# Designing a nanobody against a Pseudomonadota heme-binding protein

The target was a heme-binding protein from Pseudomonadota.

Target sequence: MITTDKRSLISVAAAQALIKEVVDHASGHNWKIAVVVVDPWGAVVAALRMDGVSAPVFDFAHDKAYTAGTLGTTTEAFQQRMASSDALRMGLVNRPRLCAWPGGLPLFSDGELVGGIGVSGAASDDDVTCAERARSALGLR

Starting nanobody, numbered sequentially along the chain: QVQLQESGGGLVQAGGSLRLSCAVSGIDISKFNNYWYRQAPGKQRELVAIITNTDEIFYADSAKGRFTISRDNTKNTVYLQMDNLKPEDTAVYYCNAANLLDDYWGQGTQVTVSS

Predicted structure:
């Protein structure tokens, strides 16, 4: 019987590269955003808040990353699931850090969940685009 | 004073190869993520390849299977081997060394691929 399990986690170097891609894209559009990268347990690996971005906007980016990285689903998909169940909607009130609006993406490497990324501060579609472009640039899914 | 100097660009026929070099002074490249970007006329600059400070390597889809990034820490130099070049690879190629605090760019080297 196997008594332990081995897991891959996103590295800090990859998290820094993801953040750079998000910030470069957002800056090219003159958007001010926050970006957070977490591991599969929701622990922050790296984060960046652009100048002038408020603490609540950073907190939203963190919540998006946490939700996507721990549940293995986009925050948009989580929103859809929450909308389908009164019990789930009511349950969100009692759960800190779960976020049910777009801007959070899971990070998969070779089919394994290795973390999550969250972006907040632009329009919801643009937050998603920032995260999607960065994930694609590093060959993550 | 930090300097990144690209070399190895030039004119090459389609199907050919080039090896770009980025010689770096003023910083230790092993402490940075090292990037190659390119920018074609009228287009946004796009990422080509990354080698991280822990030797993890990532390629953009356009570069996979044809380009190879590498680093020689003893020479403080980053390389991009480009094989099976296509006209759409024509661009100015930039090296970049970055971490959370610092973001250093070279001036770029022109690569032109003729059909």
């Amino acid at each position: 019987m196997i008594t332990t399990d081995k897991r891959s986690l996103i590295s800090v170097a990859a998290a820094q590269a993801l953040i750079k891609e998000v910030v470069d894209h957002a800056s090219g559009h003159n958007w001010k955003i926050a970006v957070v990268v977490v591991d599969p347990w929701g622990a922050v690996v790296a984060a960046l808040r652009m100048d002038g971005v408020s603490a609540p906007v950073f907190d939203f980016a963190h919540d998006k990353a946490y939700t996507a990285g721990t549940l293995g689903t986009t925050t948009e998909a989580f929103q859809q699931r929450m909308a389908s169940s009164d019990a789930l909607r009511m349950g969100l009130v009692n759960r800190p850090r779960l976020c049910a609006w777009p801007g959070g993406l899971p990070l998969f490497s070779d089919g394994e969940l290795v973390g999550g990324i969250g972006v907040s501060g632009a329009a919801s579609d643009d937050d998603v685009t920032c995260a999607e472009r960065a994930r694609s640039a590093l060959g993550l899914r | 004073q930090v300097q990144l100097q690209e070399s190895g660009g030039g004119l090459v026929q389609a199907g050919g190869s080039l090896r770009l070099s980025c010689a770096v002074s003023g910083i230790d490249i092993s402490k940075f993520n090292n990037y190659w970007y390119r920018q074609a006329p009228g287009k946004q600059r796009e990422l080509v390849a990354i080698i991280t400070n822990t030797d993890e390597i990532f390629y953009a889809d356009s570069a996979k299977g044809r380009f190879t990034i590498s680093r020689d820490n003893t020479k403080n130099t980053v390389y991009l081997q480009m094989d099976n070049l296509k006209p759409e690879d024509t661009a100015v190629y930039y090296c970049n060394a970055a971490n959370l605090l610092d973001d250093y760019w070279g001036q770029g080297t022109q690569v032109t691929v003729s059909s």

All structures and changes in binding were computed rather than measured, and reflect how a structure prediction model rated each variant's interface.

## The CDR3 and CDR2 loops

Round 1 made the substitution D103N in the binder's CDR3, exchanging an acid for a neutral amide. The starting design could not be placed reliably on the target, so neither D103 nor any other residue had dependable contacts. Predicted binding was reduced. The variant's placement was also uncertain, leaving no structural explanation.

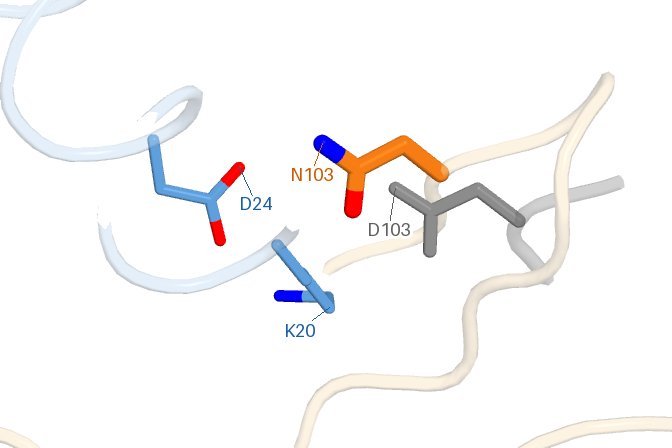
D103N near target K20 and D24, with the old side chain in gray, the new one in orange and target residues in blue. The close-ups each come from a single predicted structure, whose polar contacts are dashed; the text goes by what most predictions agree on, which may be fewer bonds.

Round 2 returned to the starting design with E56T, replacing a CDR2 glutamate that had no known partner with a shorter, uncharged residue. This variant was predicted to bind more weakly, and T56 acquired no clear contacts.

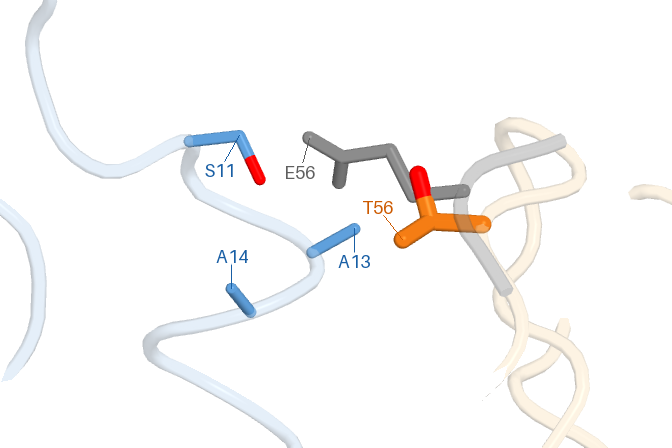
E56T with target S11, A13 and A14.

In round 3, L100I kept a CDR3 side chain hydrophobic but moved its branch point closer to the backbone. The modelled interface deteriorated relative to the start, and the binder still lacked a settled position.

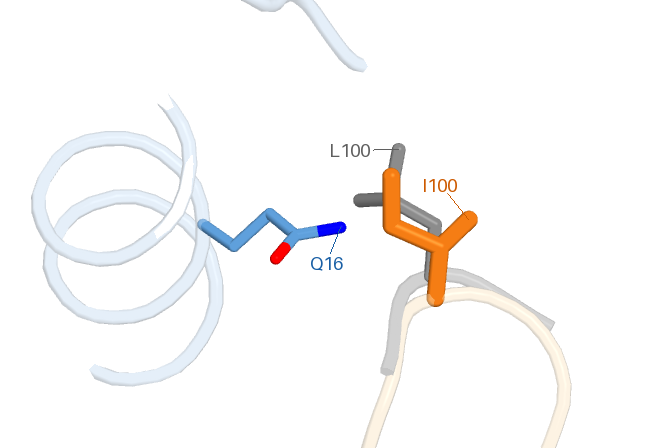
L100I beside target Q16.

Round 4 tested F58P in CDR2, trading an aromatic residue for proline. The result was expected to be a weaker binder. Proline restricts the backbone and may have disturbed its local shape, although the placement was too uncertain to support that inference.

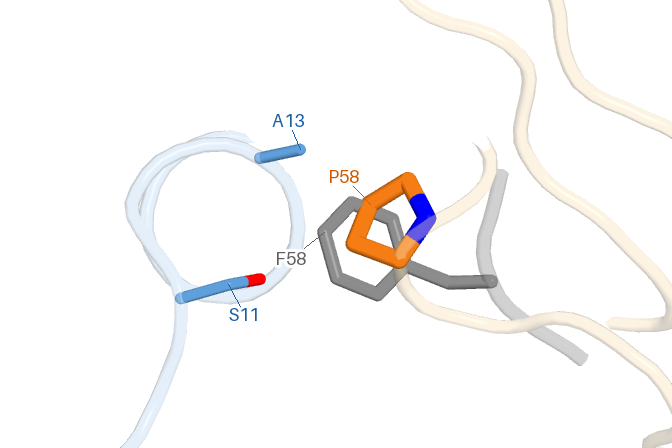
F58P with target S11 and A13, the old binder superimposed on the new pose.

Round 5 removed the side chain of binder L100 altogether with L100G. Predicted binding fell below that of the starting design. Glycine makes a loop more flexible, but there were no trustworthy contacts to show whether this mattered.

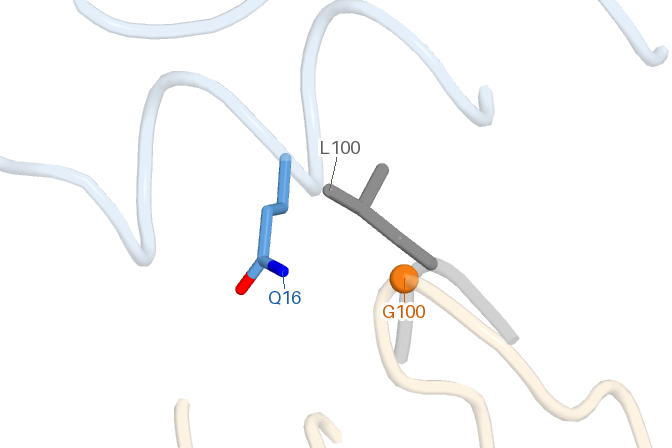
L100G beside target Q16.

In round 6, F58T put a small polar side chain in place of the CDR2 phenylalanine. The variant was predicted to bind more weakly, again without a reliable placement. Since threonine and proline shared this outcome, loss of the ring was a plausible common cause.

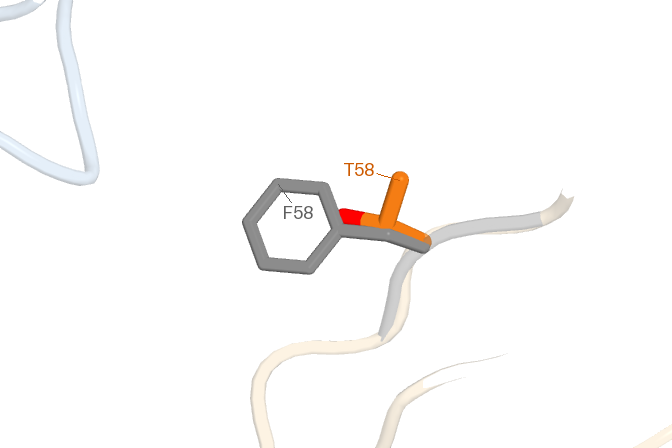
F58T with the old binder superimposed on the new pose and no target residue close enough to draw.

Round 7 combined N53V and T54S in CDR2, making one position hydrophobic and trimming a methyl group from the next. The modelled interface deteriorated, with no dependable contacts to implicate either substitution. The starting sequence remained the best design so far.

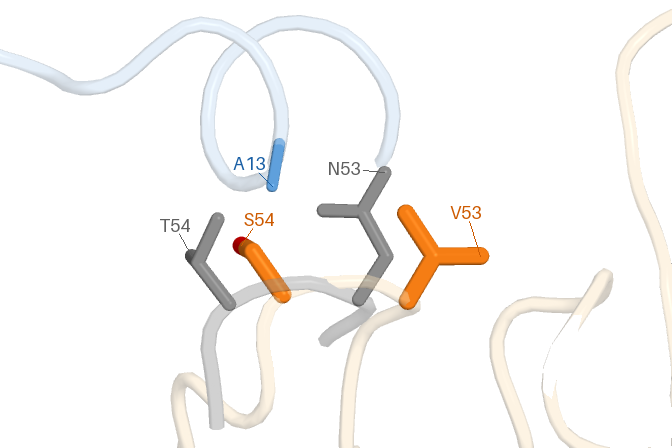
N53V and T54S with target A13.

## CDR1 and CDR2

Round 8 paired N33F in CDR1 with N53D in CDR2, replacing two asparagines that had no established partners. Predicted binding was greatly improved, and both substitutions were carried forward.

The binder now had a defined position, with F33 resting against the target's helical residues A13 and Q16. D53 made no persistent target contact. A flat ring can cover an alanine methyl group and the aliphatic part of a glutamine, which suggested an anchoring role for F33. Because the substitutions arrived together, however, this round could not assign the gain to either.

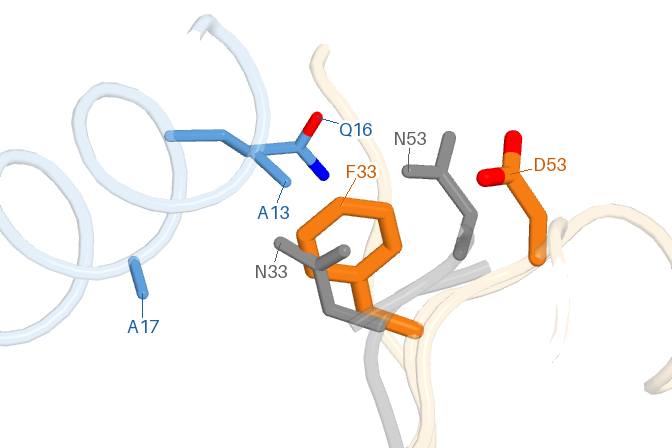
N33F and N53D with target A13, Q16 and A17.

Round 9 applied F33I to this new design, replacing the ring that lay against target A13 and Q16 with a branched aliphatic group. The variant was expected to be a much weaker binder, and it could no longer be placed reliably. D53 was still present, so it was evidently not enough to hold the modelled arrangement, even with a hydrophobic residue at position 33.

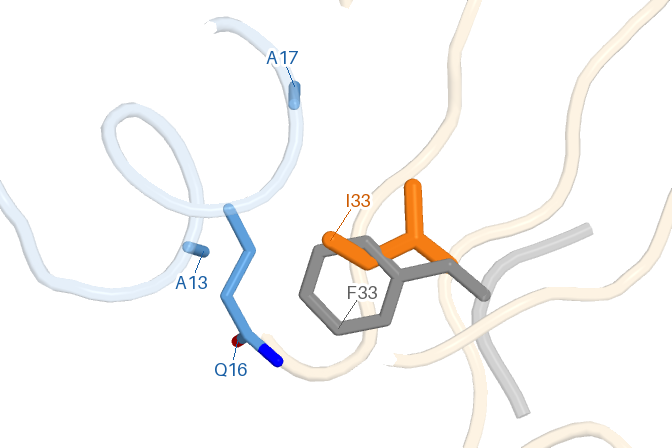
F33I with target A13, Q16 and A17.

Round 10 introduced F33L and F58Y together. In the best design so far, binder F33 touched target A13 and Q16, while binder F58 lay against target L138. The modelled interface deteriorated sharply, and the placement became uncertain. Leucine may have been a poor stand-in for the ring, as isoleucine was, but the added hydroxyl at position 58 could also have contributed.

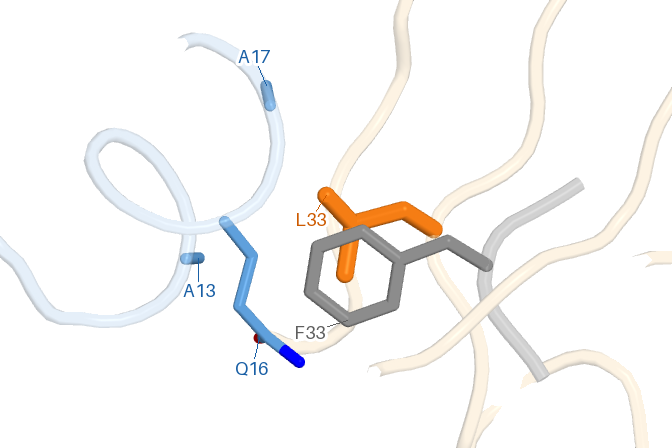
F33L with target A13, Q16 and A17.

## CDR3 opposite target Q16 and K20

Round 11 made N99S, shortening a CDR3 residue that only grazed target Q16. Predicted binding was essentially unchanged, and N99 was retained. Serine made the same marginal contact, suggesting that neither side chain contributed much to the interface.

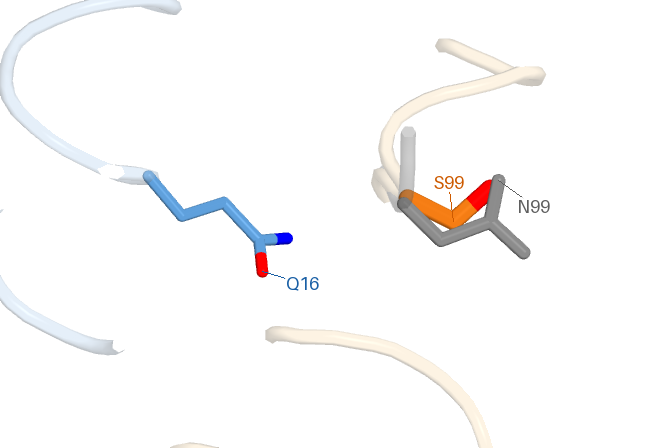
N99S beside target Q16.

In round 12, A98D placed an acid where the binder's alanine had rested against target K20. The variant was predicted to bind more tightly and became the best design so far.

D98 still lay against K20, and binder L100 gained packing contacts with target I19 and K20. A negative charge plausibly suited the neighborhood of a lysine, although no salt bridge from D98 was seen. Part of the benefit may instead have come from a better seating of the loop.

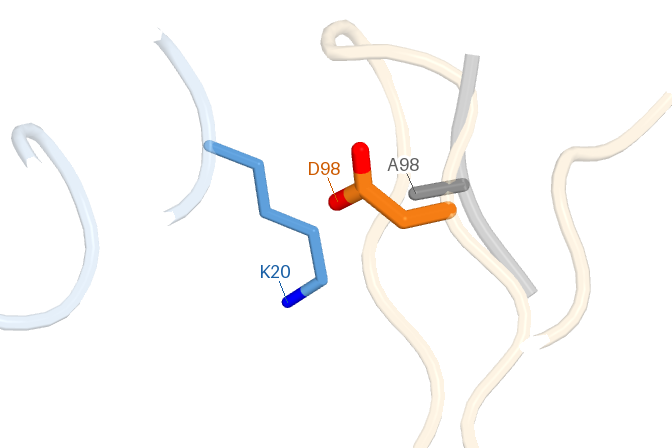
A98D beside target K20.

## The aromatic residues of CDR1

Round 13 tested F33E, putting a charged side chain where the binder's ring covered target A13 and Q16. Predicted binding was greatly reduced, and no reliable placement remained. A carboxylate is costly to bury against nonpolar atoms. Since isoleucine had also fared poorly, the broader inference was that this site favored the size and flatness of phenylalanine.

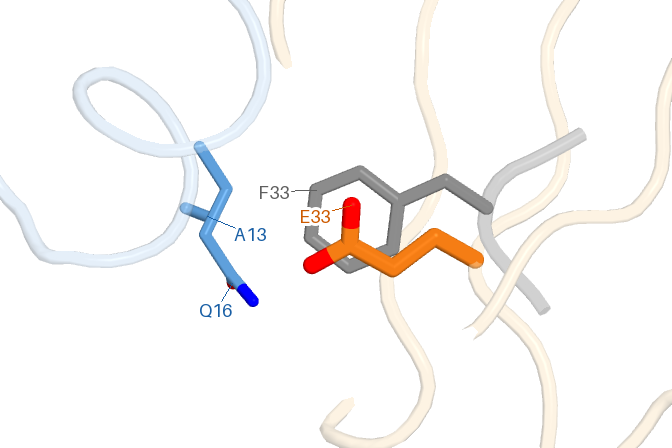
F33E with target A13 and Q16.

Round 14 made Y35Q, exchanging a binder tyrosine that lay against target K20 for a flexible amide. This variant was predicted to bind far more weakly, and its position on the target became uncertain. Aromatic rings offer a broad surface to lysine's long hydrocarbon chain, which glutamine probably could not match.

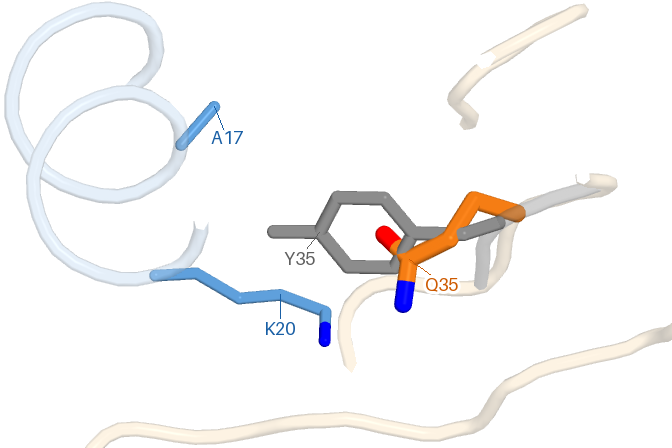
Y35Q with target A17 and K20, the variant superimposed on the earlier design's pose.

## CDR3 opposite target K20 and D24

In round 15, D98T replaced the binder aspartate next to target K20 with a neutral, beta-branched residue. The modelled interface deteriorated greatly, so D98 stayed.

T98 still touched K20, but binder Y37 lost its packing against that lysine, and binder L100 lost its packing against target Q16 and I19. Loss of charge may not have been the whole explanation, since neutral alanine had also supported a defined interface. Branching close to the backbone may have shifted the loop.

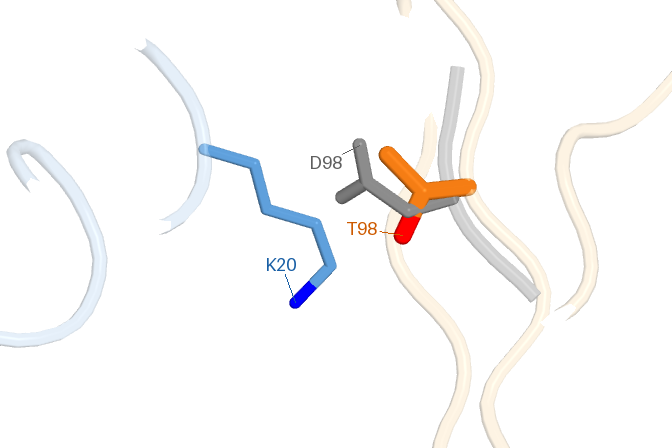
D98T beside target K20.

Round 16 applied D103N to the best design so far. Here binder D103 formed a salt bridge with target K20 but also sat close to the negative charge of target D24. The variant was expected to be a stronger binder, and the substitution was kept.

N103 formed a hydrogen bond to D24, and binder N96 gained one to K20, while binder Y37 no longer packed against that lysine. Relief of the repulsion, together with the new hydrogen bonds, probably outweighed the lost salt bridge. The same substitution had reduced predicted binding in round 1, so its value depended on the rest of the design.

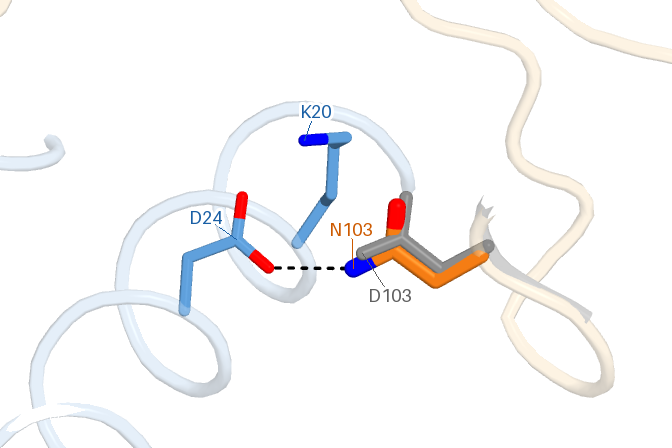
D103N with target K20 and D24.

## The whole interface

The best design overall carried N33F, N53D, A98D and D103N. It was predicted to bind far more tightly than the start, with a confidently modelled interface.

Final sequence: QVQLQESGGGLVQAGGSLRLSCAVSGIDISKFFNYWYRQAPGKQRELVAIITDTDEIFYADSAKGRFTISRDNTKNTVYLQMDNLKPEDTAVYYCNADNLLDNYWGQGTQVTVSS

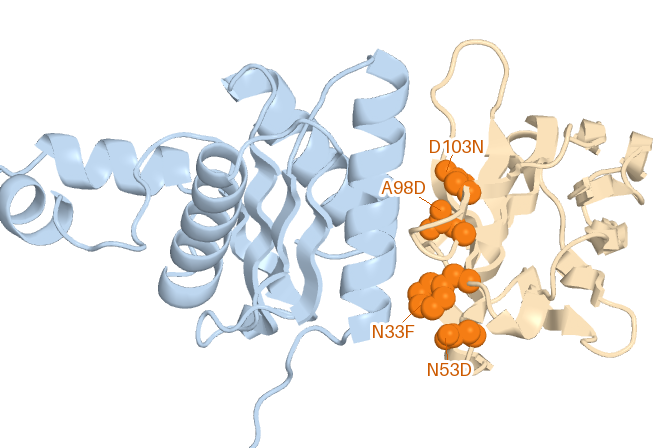
The final complex, with the target in pale blue, the binder in pale orange and side chains that differ from the start as orange spheres.

The predictions favored a binder that covered the target's helical surface from A13 to D24. In CDR1 this meant aromatic side chains, with F33 against target A13 and Q16 and Y35 against target K20. In CDR3 it meant aspartate at 98 beside K20 and a neutral amide at 103 facing D24. Binder L100 packed across target Q16, I19 and K20, and binder N96 hydrogen-bonded to K20. Position 99 tolerated serine, while the contribution of D53 was never isolated.

Other binder residues extended the interface. Y37 hydrogen-bonded to target K20 and E21 and packed against E21, Q44 hydrogen-bonded to target R133, and L47 and F58 rested against target A137 and L138, respectively. The three framework positions were never varied, so their preferences remained unknown.

The predictions argued against aliphatic or acidic replacements for binder F33, glutamine at 35 and threonine at 98. Replacing F58 or L100 was also unfavorable, though that evidence came from uncertain placements or a paired substitution. Once the binder had a defined position, the models favored an acid at 98 near target K20 but disfavored one at 103, where it also approached target D24.